Researcher: The target is a DUF4783 domain-containing protein from a Cyclobacteriaceae bacterium: MRTNKWIAVVVLAFIYGGAMAQTEIFAPIKDAIKANNAKEAIKHFNQSVDINIEGDVNNYSKAQAEFVLADFFKKHPASDFSIIHAGASENALMFYAICKYTSGGSSYSVLMRVKESAKKYYVHEISFIKE

The starting antibody Fv, numbered sequentially along each chain, is: VH: DVQLVESGGGLVQPGGSLRLSCTVSGISVSSLLSTWVRQAPGKGLEYIGYIFNRRNIDYADSVKGRFTISKDTSKNTVYLQMNSLRAEDTAVYYCARIKITTMGIDLWGQGTLVTVSS VL: DIQMTQSPSTLSASVGDRVTITCQSSQNFGNNKFLSWYQQKPGKAPKLLIYWASKLESGVPSRFSGSGSGTEFTLTISSLQPDDFATYYCAGGDFLPPGTFGQGTKLEIK

Folding the sequences together gives this model.
Amino acid sequence: MRTNKWIAVVVLAFIYGGAMAQTEIFAPIKDAIKANNAKEAIKHFNQSVDINIEGDVNNYSKAQAEFVLADFFKKHPASDFSIIHAGASENALMFYAICKYTSGGSSYSVLMRVKESAKKYYVHEISFIKE
Amino acid sequence: DVQLVESGGGLVQPGGSLRLSCTVSGISVSSLLSTWVRQAPGKGLEYIGYIFNRRNIDYADSVKGRFTISKDTSKNTVYLQMNSLRAEDTAVYYCARIKITTMGIDLWGQGTLVTVSS
Amino acid sequence: DIQMTQSPSTLSASVGDRVTITCQSSQNFGNNKFLSWYQQKPGKAPKLLIYWASKLESGVPSRFSGSGSGTEFTLTISSLQPDDFATYYCAGGDFLPPGTFGQGTKLEIK
Repeated sequence: MRTNKWIAVVVLAFIYGGAMAQTEIFAPIKDAIKANNAKEAIKHFNQSVDINIEGDVNNYSKAQAEFVLADFFKKHPASDFSIIHAGASENALMFYAICKYTSGGSSYSVLMRVKESAKKYYVHEISFIKE
Repeated sequence: DVQLVESGGGLVQPGGSLRLSCTVSGISVSSLLSTWVRQAPGKGLEYIGYIFNRRNIDYADSVKGRFTISKDTSKNTVYLQMNSLRAEDTAVYYCARIKITTMGIDLWGQGTLVTVSS
Repeated sequence: DIQMTQSPSTLSASVGDRVTITCQSSQNFGNNKFLSWYQQKPGKAPKLLIYWASKLESGVPSRFSGSGSGTEFTLTISSLQPDDFATYYCAGGDFLPPGTFGQGTKLEIK
């Protein structure tokens, strides 16, 4: 059984790909947001992204998104950011995360939607809804 | 307390149109992840669609192209516009909230009856 | 196009009985646990009981529990009370529950 270890690795990765893909998608974004690092966070954003701040939704370029996130982080510095639940659509075309963002005594529910493009995953939508 | 109150139900002829209103109190409609669910007499529950915001809306296949969900922030109201109505659209229509942290429908209005009959 | 099939359609039971209702999905939810259970009494709106297949909604008695994953899910009432006679619906979907409701299970007093 030595014809190709790479084939065996690919098969095993496919079997576990869902859980690995979700971790690979959301862990870096989670770390960036928790650190209030807008520049790092937008590295995972689509070139066009919907950002919803407390019901005020707009479509931004990636560059504009950096300023919008930086402004939110300045006004509401994170004391914590964690993923409550993450998953994939039934056809695996979209991934999502439900998160909790805390800033002092305030909490926000954060929803992220991620889509695949050219074998990479990009945030198309992020919403911050005060709890 | 958050409350959802439906209105605008009534009798309408096949092929007609009707707009249902869901008046929201206790929370801004801008922050509401809202859904419509209907129940035909003696039947089960049927999902209609949801609206989170003007860029995040979806519908069940049975109503897609005929029904539209929208929000009016100045009136703190969610609307269900129903066009090309059919007899099978006869139901009680509920406005409801999907709670973001659980994705469960944790708050329901009392419903409004729509009867589609010639 | 997810279909949710509940069984049984009607269940007769006595106060104090253990009752189990099953919901089967036409598609595997994988790690997605957006499966909810609702209780509805005649003339009233539904009430959320269980979310994420197994999490009890606030204010719901602990005699209610949910379990399951993938394609098969159950609602259990450990000791049936008079207030529990109602119709029960599962609802499941992808990101936004409910994508589809089961047809309902009417729980009647024996």

Modeller: Every structure and outcome here is a computed prediction, untested by experiment.

Researcher: The first step is heavy N53→I + heavy R55→S + heavy I100→V + light N32→V. Heavy N53 and R55 touch target V57, and R55 forms a salt bridge with target D50. Heavy I100 rests on target S109, L111 and I129, while light N32 hydrogen-bonds to target Y96. Do these mutations reduce affinity?

Modeller: Yes, predicted affinity falls sharply. Heavy I53 adds contacts with target N52 and E125, and light V32 meets target H85, but heavy V100 loses target L111. The salt bridge and hydrogen bond both disappear, which may outweigh the added packing.

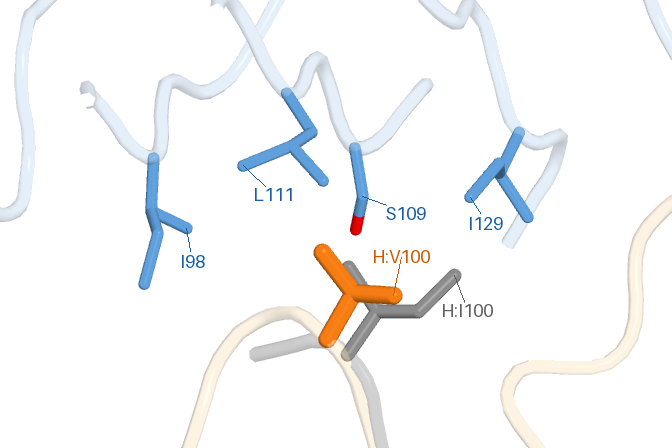
Heavy I100→V, old side chain gray and new orange, with target I98, S109, L111 and I129 in blue. Throughout, dashed lines are the polar contacts of just the one model drawn; the text counts only contacts that most of the models share.

Researcher: Take heavy F52→W + light N32→P. Heavy F52 lies against target L111, S127 and I129, and light N32 bonds to target Y96. Does this pair tend to improve or spoil binding?

Modeller: It is predicted to spoil it badly, and no reliable pose emerges. Tryptophan may be too bulky, or proline may distort the loop.

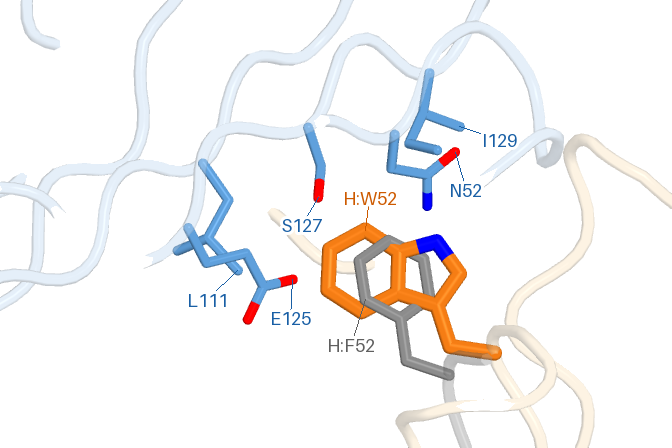
Heavy F52→W with target N52, L111, E125, S127 and I129.

Researcher: Next is heavy R55→Y + light N32→S + light K33→R + light F95→L. Heavy R55 and light N32 hold target D50 and Y96 respectively, light K33 grazes target H85, and light F95 contacts target Y96, L111 and R113. Does association weaken or strengthen?

Modeller: Modelled association weakens greatly, leaving the new contacts uncertain. Removing the charge facing target D50 and a well-packed aromatic ring could both contribute.

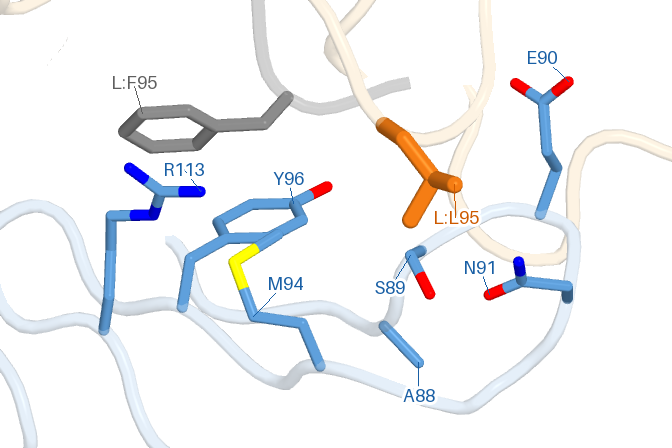
Light F95→L, overlaid on the earlier design's pose, with target residues including M94, Y96 and R113.

Researcher: Consider heavy R54→S + heavy I57→P + light K33→R + light F34→L. Heavy R54 hydrogen-bonds to the backbone of target V57, while heavy I57 has no lasting contact. Light K33 skims target H85, and light F34 covers target H85, Y96 and I98. Is this a stronger binder than the template, our best design so far?

Modeller: No, it is predicted to be much weaker and cannot be placed reliably. The missing arginine or a proline-strained CDR-H2 might be responsible.

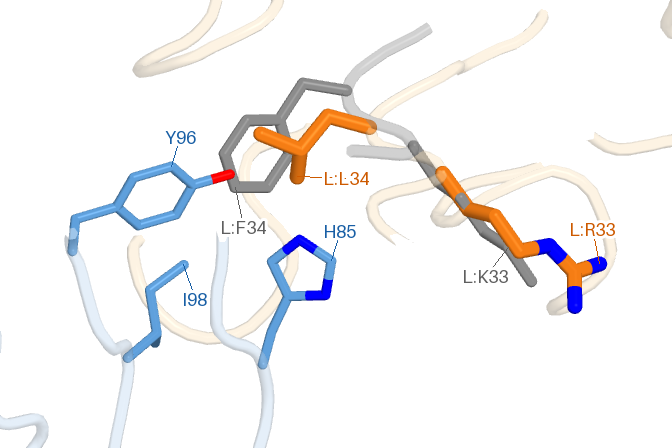
Light F34→L + light K33→R with target H85, Y96 and I98.

Researcher: Does heavy I100→V alone, shortening the side chain against target S109, L111 and I129, reduce affinity?

Modeller: No, computed affinity seems steady, and the starting design remains the template. Valine keeps all three contacts, though light W52 loses target I84. The extra carbon looks dispensable, so this mutation alone probably does not explain the first step.

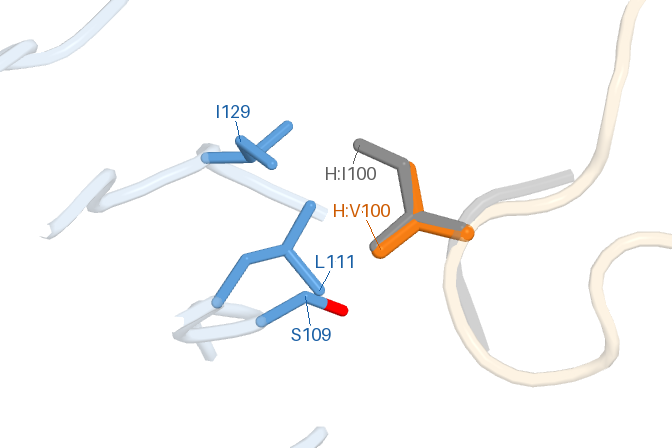
Heavy I100→V with target S109, L111 and I129.

Researcher: Now heavy S30→K + heavy R55→G + heavy N56→R + heavy I100→F. Heavy S30 brushes target E54 and G55, heavy R55 pairs with target D50, heavy N56 hydrogen-bonds to target E125, and heavy I100 sits as before. Tell me whether binding improves or suffers.

Modeller: Predicted binding suffers severely, with no trustworthy pose. Glycine cannot form the salt bridge and phenylalanine may crowd its site, but neither effect is isolated.

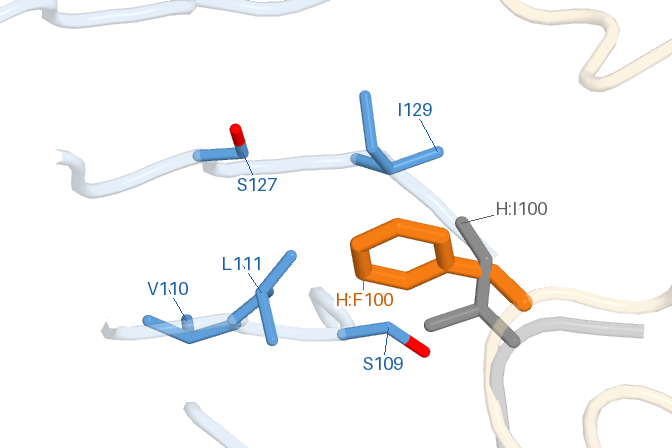
Heavy I100→F with target S109, V110, L111, S127 and I129.

Researcher: Light F34→E replaces the ring lying against target H85, Y96 and I98. Does it weaken or strengthen the association?

Modeller: It strengthens the predicted association, and this variant becomes the template. Glutamate both touches and hydrogen-bonds to target Y96. Light Q27, N32 and F95 gain contacts with target E90, G87 and M94 respectively, while heavy I100 and light F95 leave target L111. A polar partner seems to suit the tyrosine and may let nearby loops resettle.

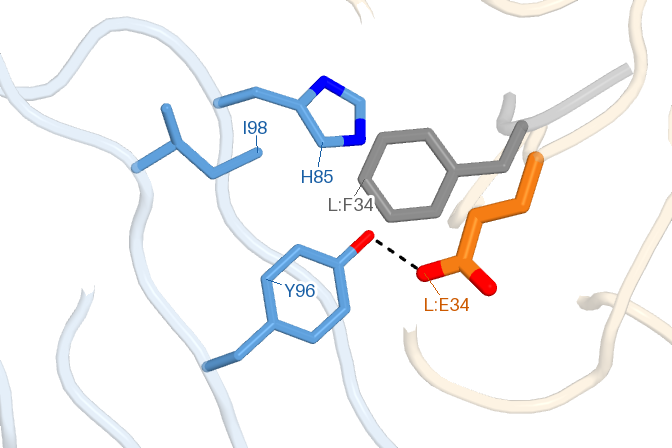
Light F34→E with target H85, Y96 and I98.

Researcher: In this template, heavy S30 just reaches target E54, G55 and I129, and heavy S31 grazes target I129 and K130. Is heavy S30→K + heavy S31→G a stronger binder?

Modeller: Yes, it is predicted to be stronger, and both mutations carry forward. Heavy K30 lies against target G55 and forms a salt bridge with target D56, while heavy G31 makes only glancing contact. Light D94 also leaves target S89 and E90, losing a hydrogen bond but escaping a like charge. Better charge matching is a plausible reason, perhaps helped by glycine's flexibility.

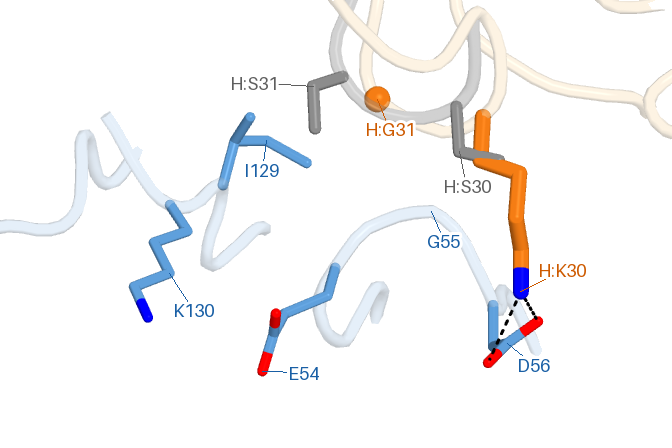
Heavy S30→K + heavy S31→G with target E54, G55, D56, I129 and K130.

Researcher: Heavy L33→G + heavy I57→P changes two residues without stable target contacts. Does it reduce affinity?

Modeller: Yes, expected affinity drops steeply. Neither new residue engages the target, and although light L96 gains target R113, heavy R54 loses target V57 and N58. The original residues may support the shape of the binding loops.

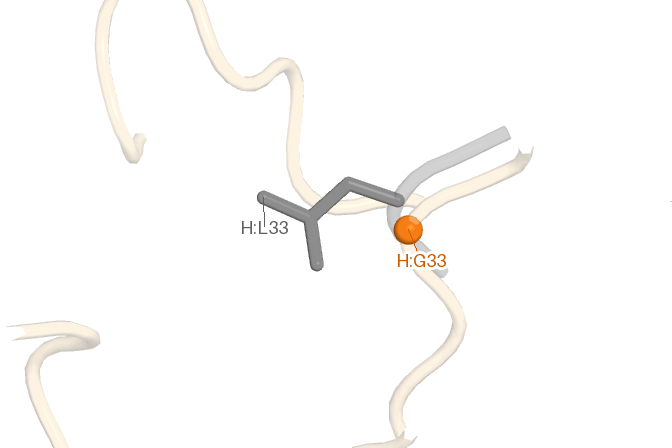
Heavy L33→G, with no target residue near enough to draw.

Researcher: Heavy F52 now rests on target S127 and I129. Does heavy F52→L tend to improve or spoil binding?

Modeller: It spoils predicted binding by a wide margin. Leucine keeps only target I129. Contacts also shift across the light chain, where F95 gains target L111 but loses target A88 and the target's own F95. Phenylalanine's flat ring probably helps seat the whole antibody.

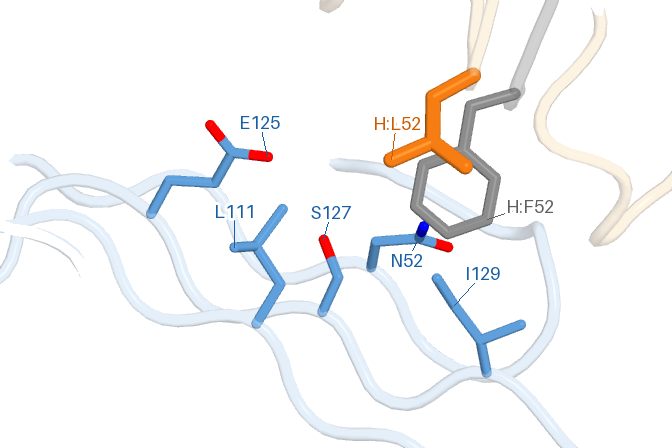
Heavy F52→L with target N52, L111, E125, S127 and I129.

Researcher: Light N28 only brushes target E90. Is the light N28→Y variant stronger than the template?

Modeller: No, it is predicted to be about equivalent, so the template stays. Tyrosine makes the same faint contact, suggesting a peripheral position.

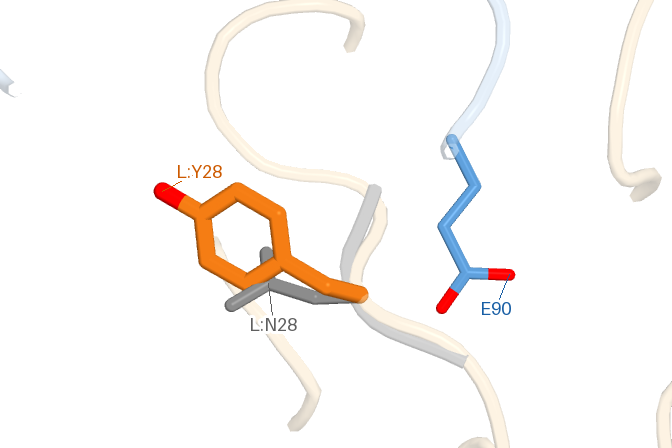
Light N28→Y with target E90.

Researcher: Next comes heavy Y50→Q + heavy N53→H + heavy R54→T + light N32→H. Heavy Y50 skims target R113, heavy N53 touches target V57, and heavy R54 hydrogen-bonds to target V57 and N58. Light N32 now bonds to target H85 and A88 and lies against target G87. Does affinity fall?

Modeller: Yes, computed affinity decreases. Heavy H53 gains a hydrogen bond to target E125, but the other three new residues make no lasting contact. That gain probably cannot repay the bonds lost from heavy R54 and light N32.

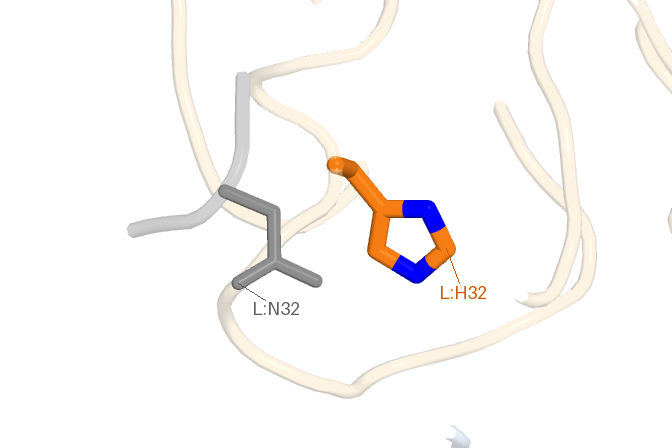
Light N32→H, with the old binder overlaid on the new pose and no target residue near enough to draw.

Researcher: Take heavy N56→R + heavy K99→R + heavy T101→S + light D94→N. Heavy N56 bonds to target E125, and heavy T101 grazes target I84, I98, S109 and E131. The other two have no persistent contact. Does this improve or spoil binding?

Modeller: It improves predicted binding, and all four mutations join the template. Heavy R56 forms a salt bridge with target E125, despite the like charge of target R113 nearby. Heavy S101 and I100 hydrogen-bond through their backbones to target E131, as light F95 does to target R113. Heavy R99 only brushes target E131, and light N94 stays disengaged. The added polar bonds likely help, though no single mutation can take the credit.

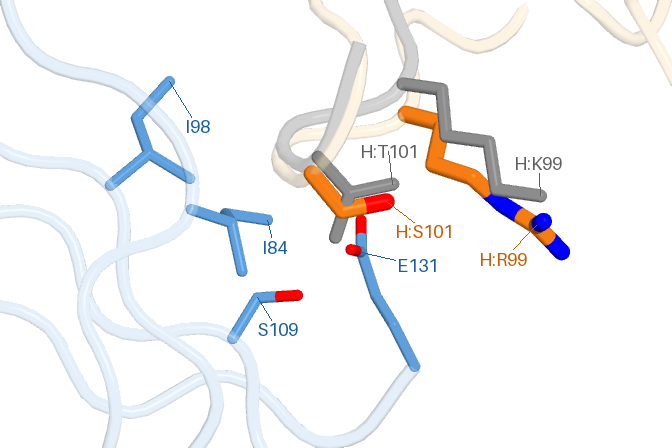
Heavy T101→S + heavy K99→R with target I84, I98, S109 and E131.

Researcher: Heavy R54 touches target V57 and bonds to its backbone and to target N58. Does heavy R54→K weaken or strengthen association?

Modeller: It is predicted to do neither, so the template stands. Lysine still touches target V57, but both hydrogen bonds go, as does heavy R55's contact with that valine. A long, positive side chain may matter more here than those bonds, so their loss alone may not explain the earlier declines.

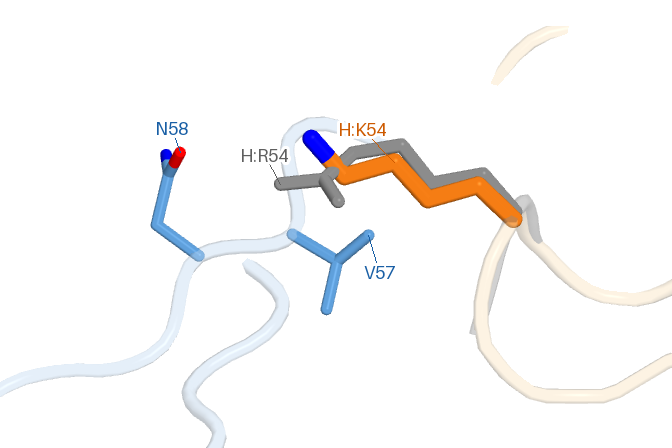
Heavy R54→K with target V57 and N58.

Researcher: Which design is best overall?

Modeller: It carries heavy S30→K + heavy S31→G + heavy N56→R + heavy K99→R + heavy T101→S + light F34→E + light D94→N. Its interface is confidently modelled, and its predicted binding is far better than at the start: VH: DVQLVESGGGLVQPGGSLRLSCTVSGISVKGLLSTWVRQAPGKGLEYIGYIFNRRRIDYADSVKGRFTISKDTSKNTVYLQMNSLRAEDTAVYYCARIRISTMGIDLWGQGTLVTVSS VL: DIQMTQSPSTLSASVGDRVTITCQSSQNFGNNKELSWYQQKPGKAPKLLIYWASKLESGVPSRFSGSGSGTEFTLTISSLQPDDFATYYCAGGNFLPPGTFGQGTKLEIK

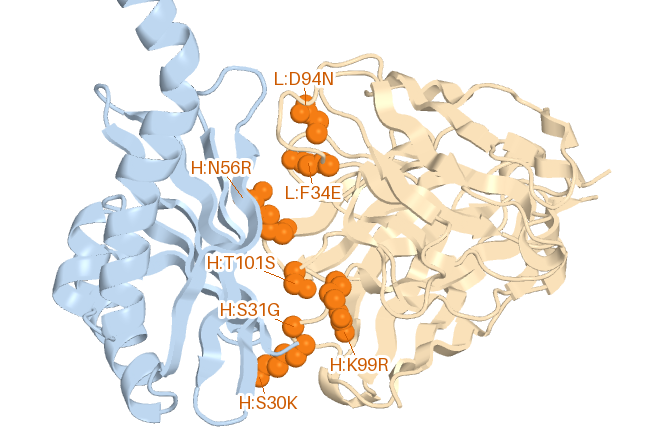
The final complex, target pale blue and binder pale orange, with side chains changed from the start as orange spheres.

Researcher: What does this target want from a binder?

Modeller: The predictions favor positive side chains at heavy 30, 55 and 56, facing target D56, D50 and E125 respectively, and arginine or lysine at heavy 54. Across the target's strands, they favor phenylalanine at heavy 52 and isoleucine or valine at heavy 100, both against target I129, with the CDR-H3 backbone bonding to target E131. On the light chain, they favor glutamate at 34 for target Y96, alongside the retained polar N32 and aromatic F95.

They argue most directly against shrinking heavy F52 to leucine. Prolines at heavy 57 or light 32, glycine at heavy 33, bulkier residues at heavy 52 or 100, and replacements of heavy R55 or light N32 also look unfavorable, though that evidence comes only from combined mutations. Such evidence needs care: heavy S30→K and heavy N56→R both appear in a variant predicted to bind poorly, yet both belong to the best design.